The surface this nanobody covered was a short helix and the loops on either side of it, near the C-terminal end of a WbuC family cupin fold metalloprotein from Gammaproteobacteria. Nothing here was measured: every structure and every effect on binding is a prediction.

The target: MIWINHAAPGTYVRPHRHPHTFELLLPLRGRFVVLNFDDRGTVTHRAILGETCTVLEMAAGTWHAVLSLDTGGIIFEVKHGGYQPVAADDYAHWAPAEGEPGTTELMAWYAQAQVGDSTFAV

The starting nanobody: QVQLQESGGGLEQPGGSLRLSCATSGVTDRLQALGWYRQAPGKQRELVATFFGGGKIFYADFVEGRFTISRDNAKNTVYLQMNGLRPEDTAVYYCHALTYDRSEGKRDEYWGQGTQVTVSS

Numbering runs sequentially along each chain, with no antibody scheme. Mutated residues are always the nanobody's, and the residues they touch are the target's. Each mutant was built on the running best, initially the starting design, and compared with it.

The first mutation was arginine 30 to valine, in CDR1, where the arginine grazed Phe120. The mutant was predicted to bind worse. Valine packed against Phe120 and Ala121, but the nanobody's Arg102 lost a hydrogen bond and its Tyr37 lost packing, which may have outweighed that gain.

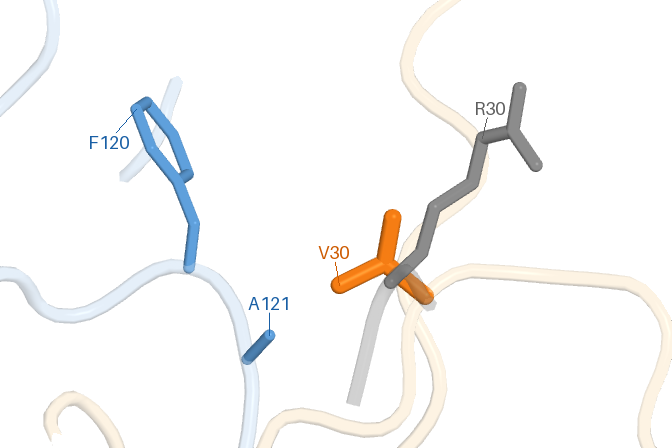
Arginine 30 to valine near target Phe120 and Ala121, with the old side chain gray, the new one orange and target residues blue. Here and below, any dashes link polar atoms that lie close in one sampled model; the text follows the consensus of the predictions, so the two can differ.

Next, in CDR3, came leucine 98 to glycine and tyrosine 100 to phenylalanine. The leucine lay against Pro101, Gly102 and Glu105, while the tyrosine hydrogen-bonded to His93 and packed on it, Trp94 and Phe120. Predicted binding was worse. Glycine made no lasting contact, and phenylalanine kept the packing but lacked the hydroxyl for hydrogen bonding. Either loss could have been responsible.

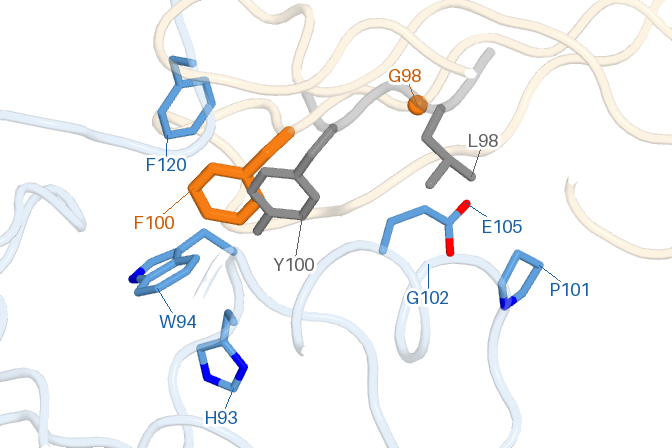
Leucine 98 to glycine and tyrosine 100 to phenylalanine, with target His93, Trp94 and Glu105.

Another mutant combined glycine 55 to tryptophan, tyrosine 100 to lysine and arginine 102 to serine. The glycine skimmed Ala121, the tyrosine held His93, and the arginine bonded to the backbone of Arg40. It was predicted to bind far worse, with no reliable placement on the target and thus no contacts to explain why.

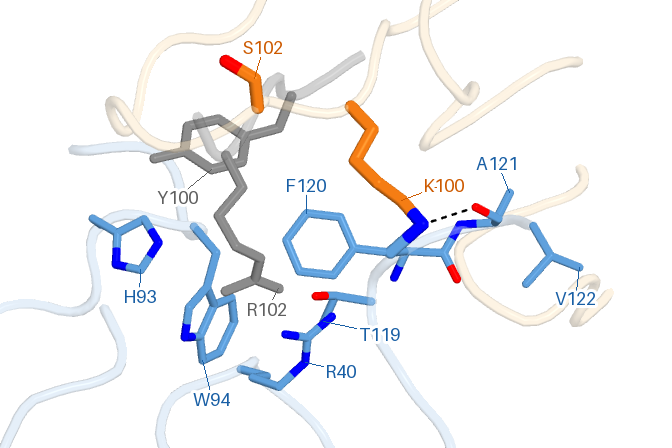
Tyrosine 100 to lysine and arginine 102 to serine, with target Arg40, His93 and Trp94.

Phenylalanine 58 to tyrosine, in CDR2, was paired with arginine 107 to phenylalanine, in CDR3. The former rested on Ala108. The arginine bonded to the backbone of His93 and Trp94, packed on Ala95 and Pro96, and formed a salt bridge with Glu100. This pair was predicted to bind better and became the running best. Tyrosine stayed on Ala108, while the new phenylalanine settled against Trp94, Ala95, Pro96, Pro101 and Phe120. That largely nonpolar patch probably suited a ring better than a charge.

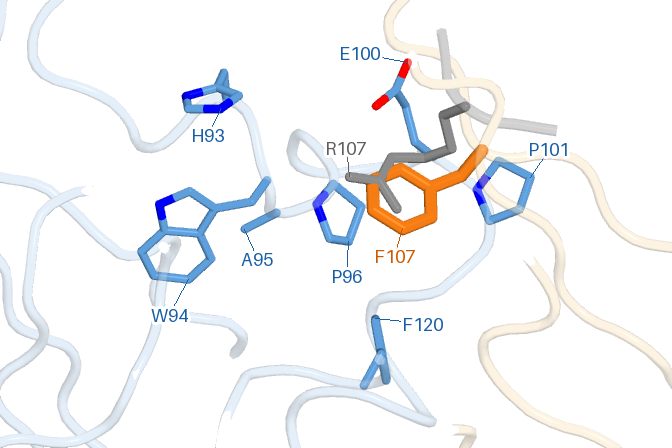
Arginine 107 to phenylalanine, with target Trp94, Pro96, Glu100 and Phe120.

Then came alanine 33 to proline, lysine 56 to leucine and leucine 98 to glutamate. Ala33 and Leu98 both touched Glu105, and Lys56 made a salt bridge with Asp117. The mutant was predicted to bind far worse and could not be placed with confidence. Glutamate may have been repelled by Glu105, though proline could also have distorted CDR1.

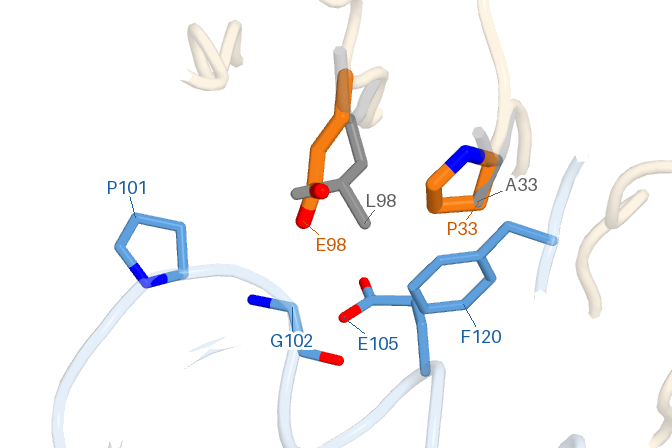
Leucine 98 to glutamate and alanine 33 to proline, laid onto the earlier pose near target Glu105 and Phe120.

Leucine 98 to lysine went in with phenylalanine 107 to leucine, replacing side chains that both packed on Pro101 and Phe120. Binding was predicted to be far worse, again without a trustworthy pose. Adding a charge and removing a ring may have disrupted their shared nonpolar patch.

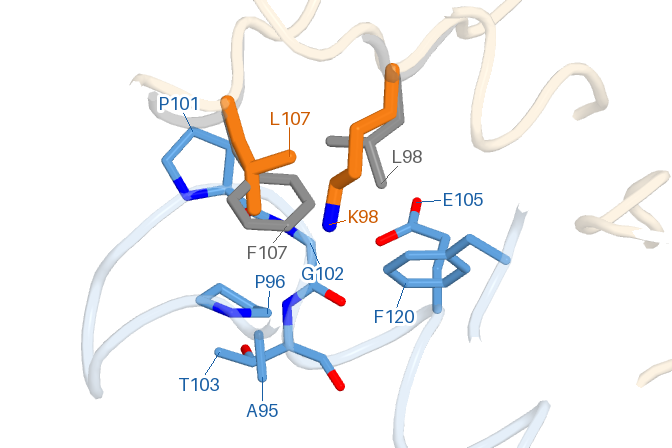
Leucine 98 to lysine and phenylalanine 107 to leucine, laid onto the earlier pose near target Pro101 and Phe120.

Lysine 56 to tyrosine and histidine 96 to arginine altered the partners of Asp117 and Glu105, respectively. The result was far worse predicted binding. Yet tyrosine reached Ala108, Trp109 and Gln112, and arginine turned histidine's hydrogen bond into a salt bridge. The nanobody's Ala33, Leu47 and Phe52 each lost a helix contact, so the extra bulk perhaps unseated it.

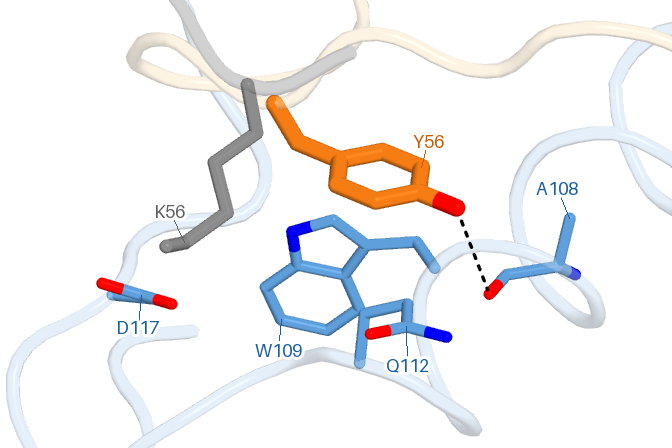
Lysine 56 to tyrosine, with target Ala108, Trp109, Gln112 and Asp117.

Glycine 53 to arginine, glycine 105 to arginine and glutamate 109 to lysine all added positive charge. Gly53 brushed Ala121, the nanobody's Gly105 had no regular partner, and Glu109 lay on Pro101. The mutant was predicted to bind about the same and was set aside. Arg105 touched His93 and lysine stayed on Pro101, but no salt bridge formed.

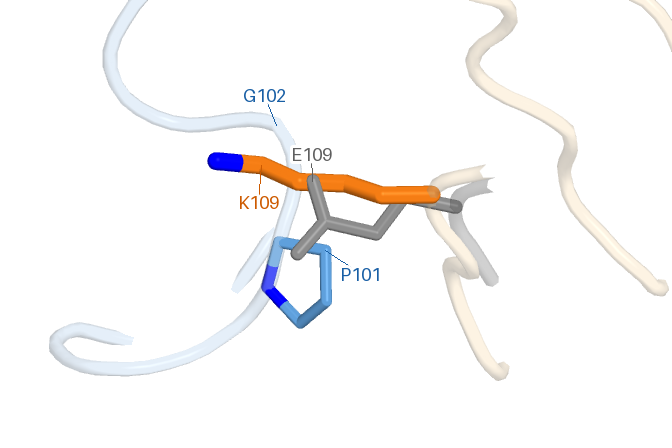
Glutamate 109 to lysine, with target Pro101 and Gly102.

Glycine 53 to arginine was also tried alone, at the same spot beside Ala121. Predicted binding was essentially unchanged, consistent with the arginine finding no stable partner.

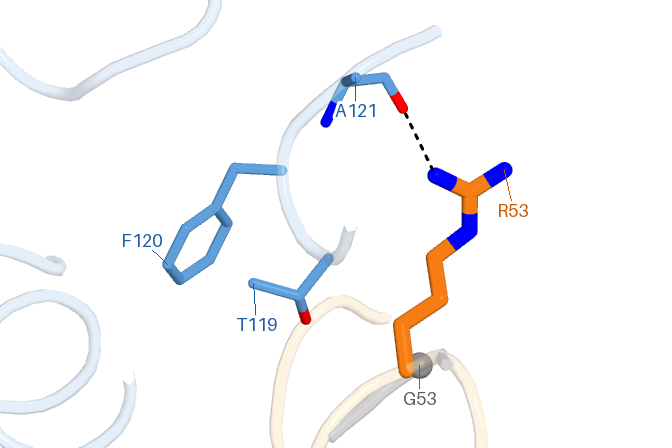
Glycine 53 to arginine, with target Thr119, Phe120 and Ala121.

Glycine 53 to alanine followed, with aspartate 108 to threonine at the fringe of Pro101. This too was predicted to bind about as well as the running best, which stood. Alanine picked up Phe120 and threonine remained peripheral, while the nanobody's Phe107 slipped off Trp94.

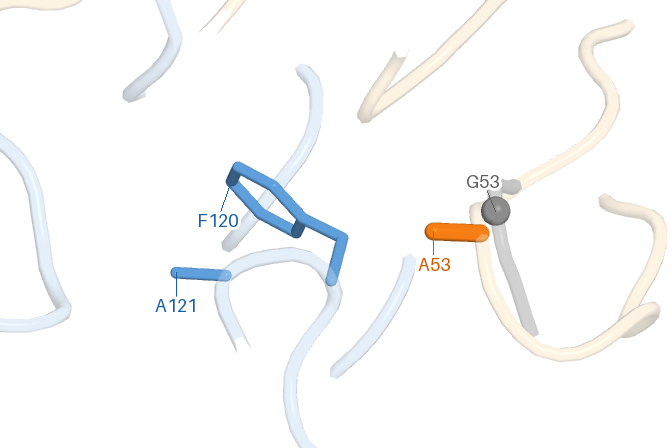
Glycine 53 to alanine, with target Phe120 and Ala121.

Glycine 53 to arginine and glutamate 109 to lysine returned, beside Ala121 and Pro101, now with lysine 56 to serine removing the salt bridge to Asp117. The mutant was predicted to bind better, and all three mutations were carried forward. Arg53 now bonded to the backbone of Ser118 and Thr119, Lys109 formed a salt bridge with Glu105, and serine just reached Gln112. Shortening residue 56 may have made room for the arginine, although no mutant tested serine alone.

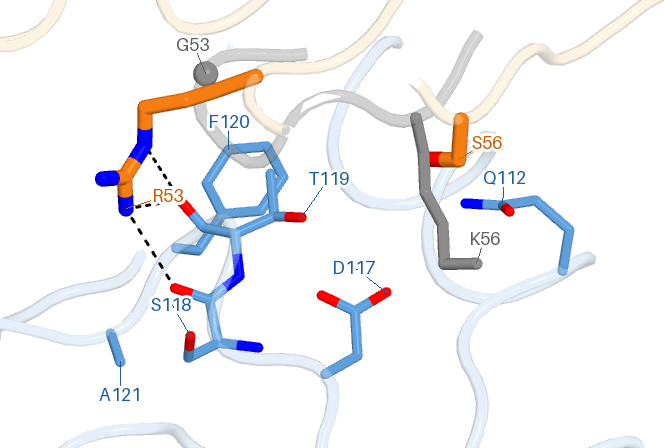
Glycine 53 to arginine and lysine 56 to serine, with target Gln112, Asp117, Ser118 and Thr119.

Phenylalanine 52 to tryptophan, isoleucine 57 to glycine and leucine 98 to tyrosine came next. Phe52 spanned Glu105, Ala108, Trp109, Gln112 and Phe120, Ile57 grazed Gln112, and Leu98 covered Gly102 and Glu105. Predicted binding was far worse, and no dependable pose emerged. Two larger rings may have crowded the helix.

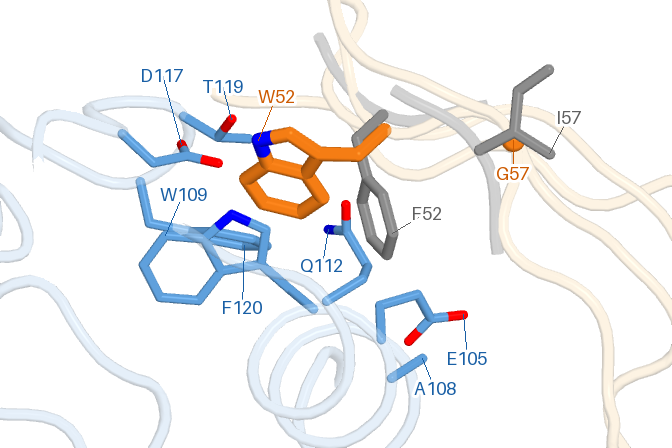
Phenylalanine 52 to tryptophan and isoleucine 57 to glycine, laid onto the earlier pose near target Trp109 and Gln112.

Phenylalanine 52 to leucine shrank that same broad-reaching side chain, while lysine 109 to phenylalanine replaced the salt-bridge partner of Glu105. This mutant was predicted to bind far worse. Leucine fell short of Gln112 and Phe120, the new ring merely packed on Pro101 and Glu105, and the nanobody's Arg53 lost its hydrogen bonds. The damage probably had several sources.

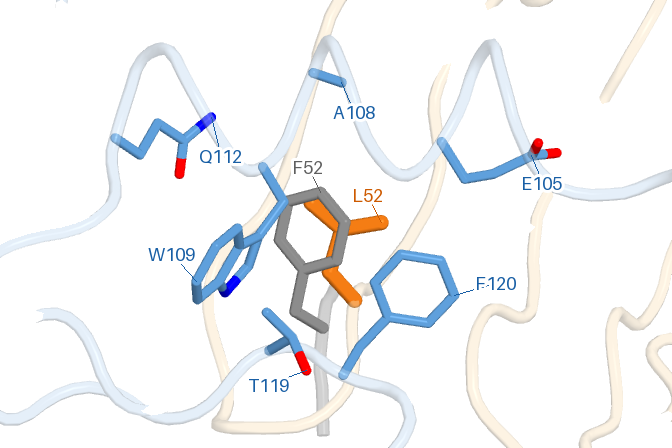
Phenylalanine 52 to leucine, with target Glu105, Trp109, Gln112 and Phe120.

Glutamine 32 to arginine changed a CDR1 residue by now only loosely touching Thr119 and Phe120. It was predicted to bind better and joined the running best. Arginine bonded to the backbone of Thr119 and packed on Phe120, likely helped by its longer reach, and the nanobody's Phe107 regained Trp94.

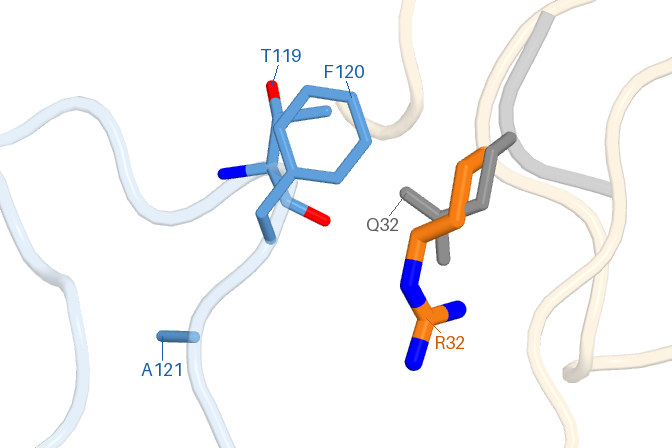
Glutamine 32 to arginine, with target Thr119, Phe120 and Ala121.

Arginine 102 to histidine replaced a residue that now packed on Val122 and bonded to its backbone. The prediction showed little change in binding, and arginine stayed. Histidine made no persistent contact, suggesting that this hold on the target's tip contributed little.

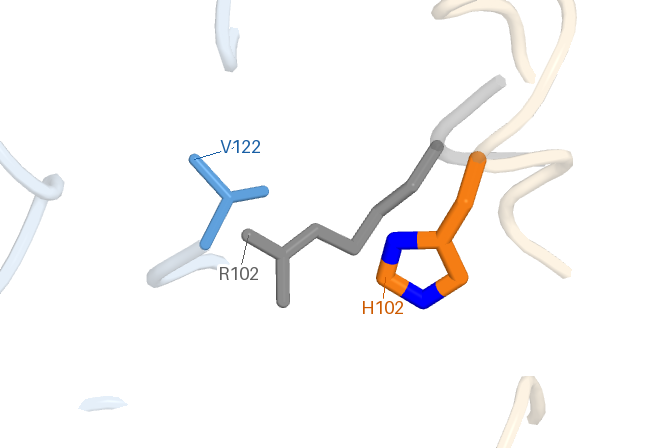
Arginine 102 to histidine, with target Val122.

Tyrosine 58 to phenylalanine reversed an earlier mutation, over Ala108 and Ala111. The mutant was predicted to bind much the same, so tyrosine remained. Both rings made the same contacts, which hints that Phe107 had supplied the earlier pair's gain.

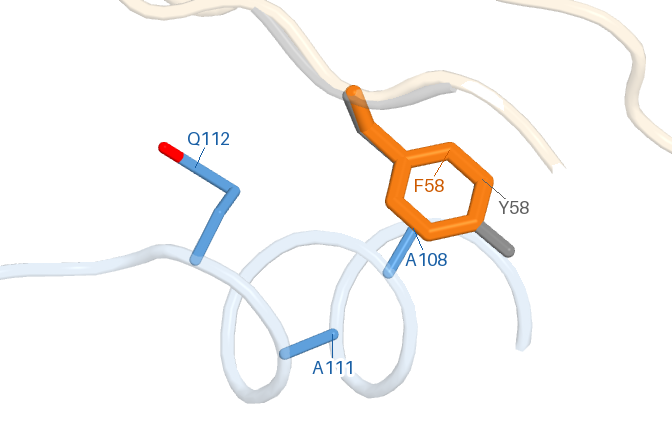
Tyrosine 58 to phenylalanine, with target Ala108, Ala111 and Gln112.

Histidine 96 to asparagine, tyrosine 100 to valine and phenylalanine 107 to alanine removed the CDR3 rings that engaged Glu105, His93 and the patch around Pro96. Binding was predicted to be far worse. Asparagine hardly reached Glu105, valine lost touch, and alanine kept only Pro101. The smaller side chains apparently could not span the gap.

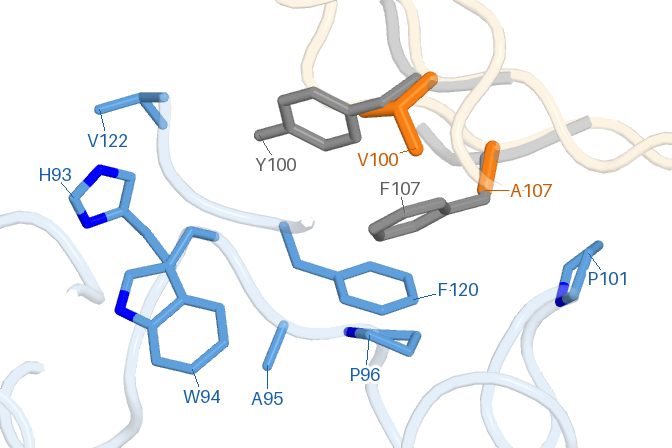
Phenylalanine 107 to alanine and tyrosine 100 to valine, with target His93, Trp94, Pro96 and Pro101.

Phenylalanine 52 to tryptophan was retried with serine 56 to valine and tyrosine 100 to serine. Phe52 lay across the helix, Ser56 now hydrogen-bonded to Gln112, and Tyr100 to the backbone of His93. The mutant was predicted to bind worse. The pose shifted: tryptophan gained Leu106 but left Ala108, Gln112 and Phe120, valine packed around Trp109 and Gln112, and Ser100 made no steady contact. The new packing seemingly failed to repay the lost hydrogen bonds.

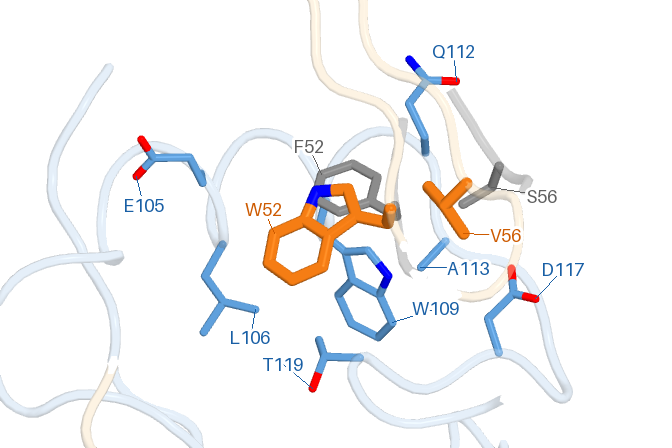
Phenylalanine 52 to tryptophan and serine 56 to valine, with target Leu106, Trp109 and Gln112.

The best design overall therefore carried Arg32, Arg53, Ser56, Tyr58, Phe107 and Lys109. It was predicted to bind far better than the start, with a confidently modelled interface.

Its sequence: QVQLQESGGGLEQPGGSLRLSCATSGVTDRLRALGWYRQAPGKQRELVATFFRGGSIYYADFVEGRFTISRDNAKNTVYLQMNGLRPEDTAVYYCHALTYDRSEGKFDKYWGQGTQVTVSS

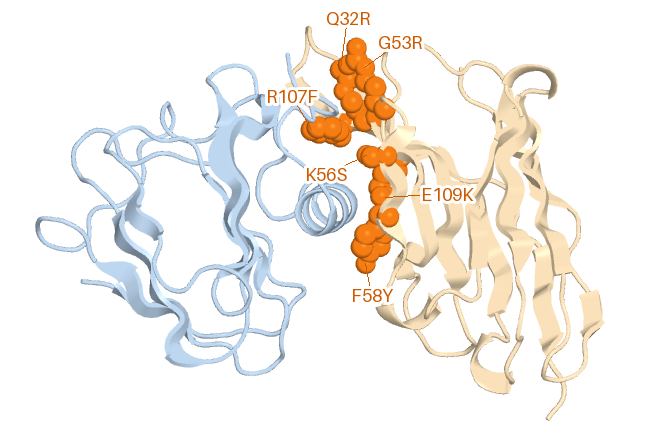
The final complex, with the target pale blue, the nanobody pale orange and its changed side chains as orange spheres.

Against the target's helix, the predictions favor phenylalanine at nanobody position 52, either phenylalanine or tyrosine at 58, and leucine at 98. Around the target's Glu105, they favor hydrogen-bonding or positive partners: the nanobody's Tyr37, His96 and Lys109. On the loops, they favor an aromatic ring at 107 for the patch around Pro96, tyrosine at 100 for His93, and arginines at 32 and 53 for Thr119, the latter alongside a small serine at 56.

They disfavor valine at 30 and, on evidence from combined mutations only, resizing residue 52, replacing Leu98 or stripping the rings from CDR3. Extra contacts alone did not ensure better predicted binding, particularly when neighbouring residues lost theirs.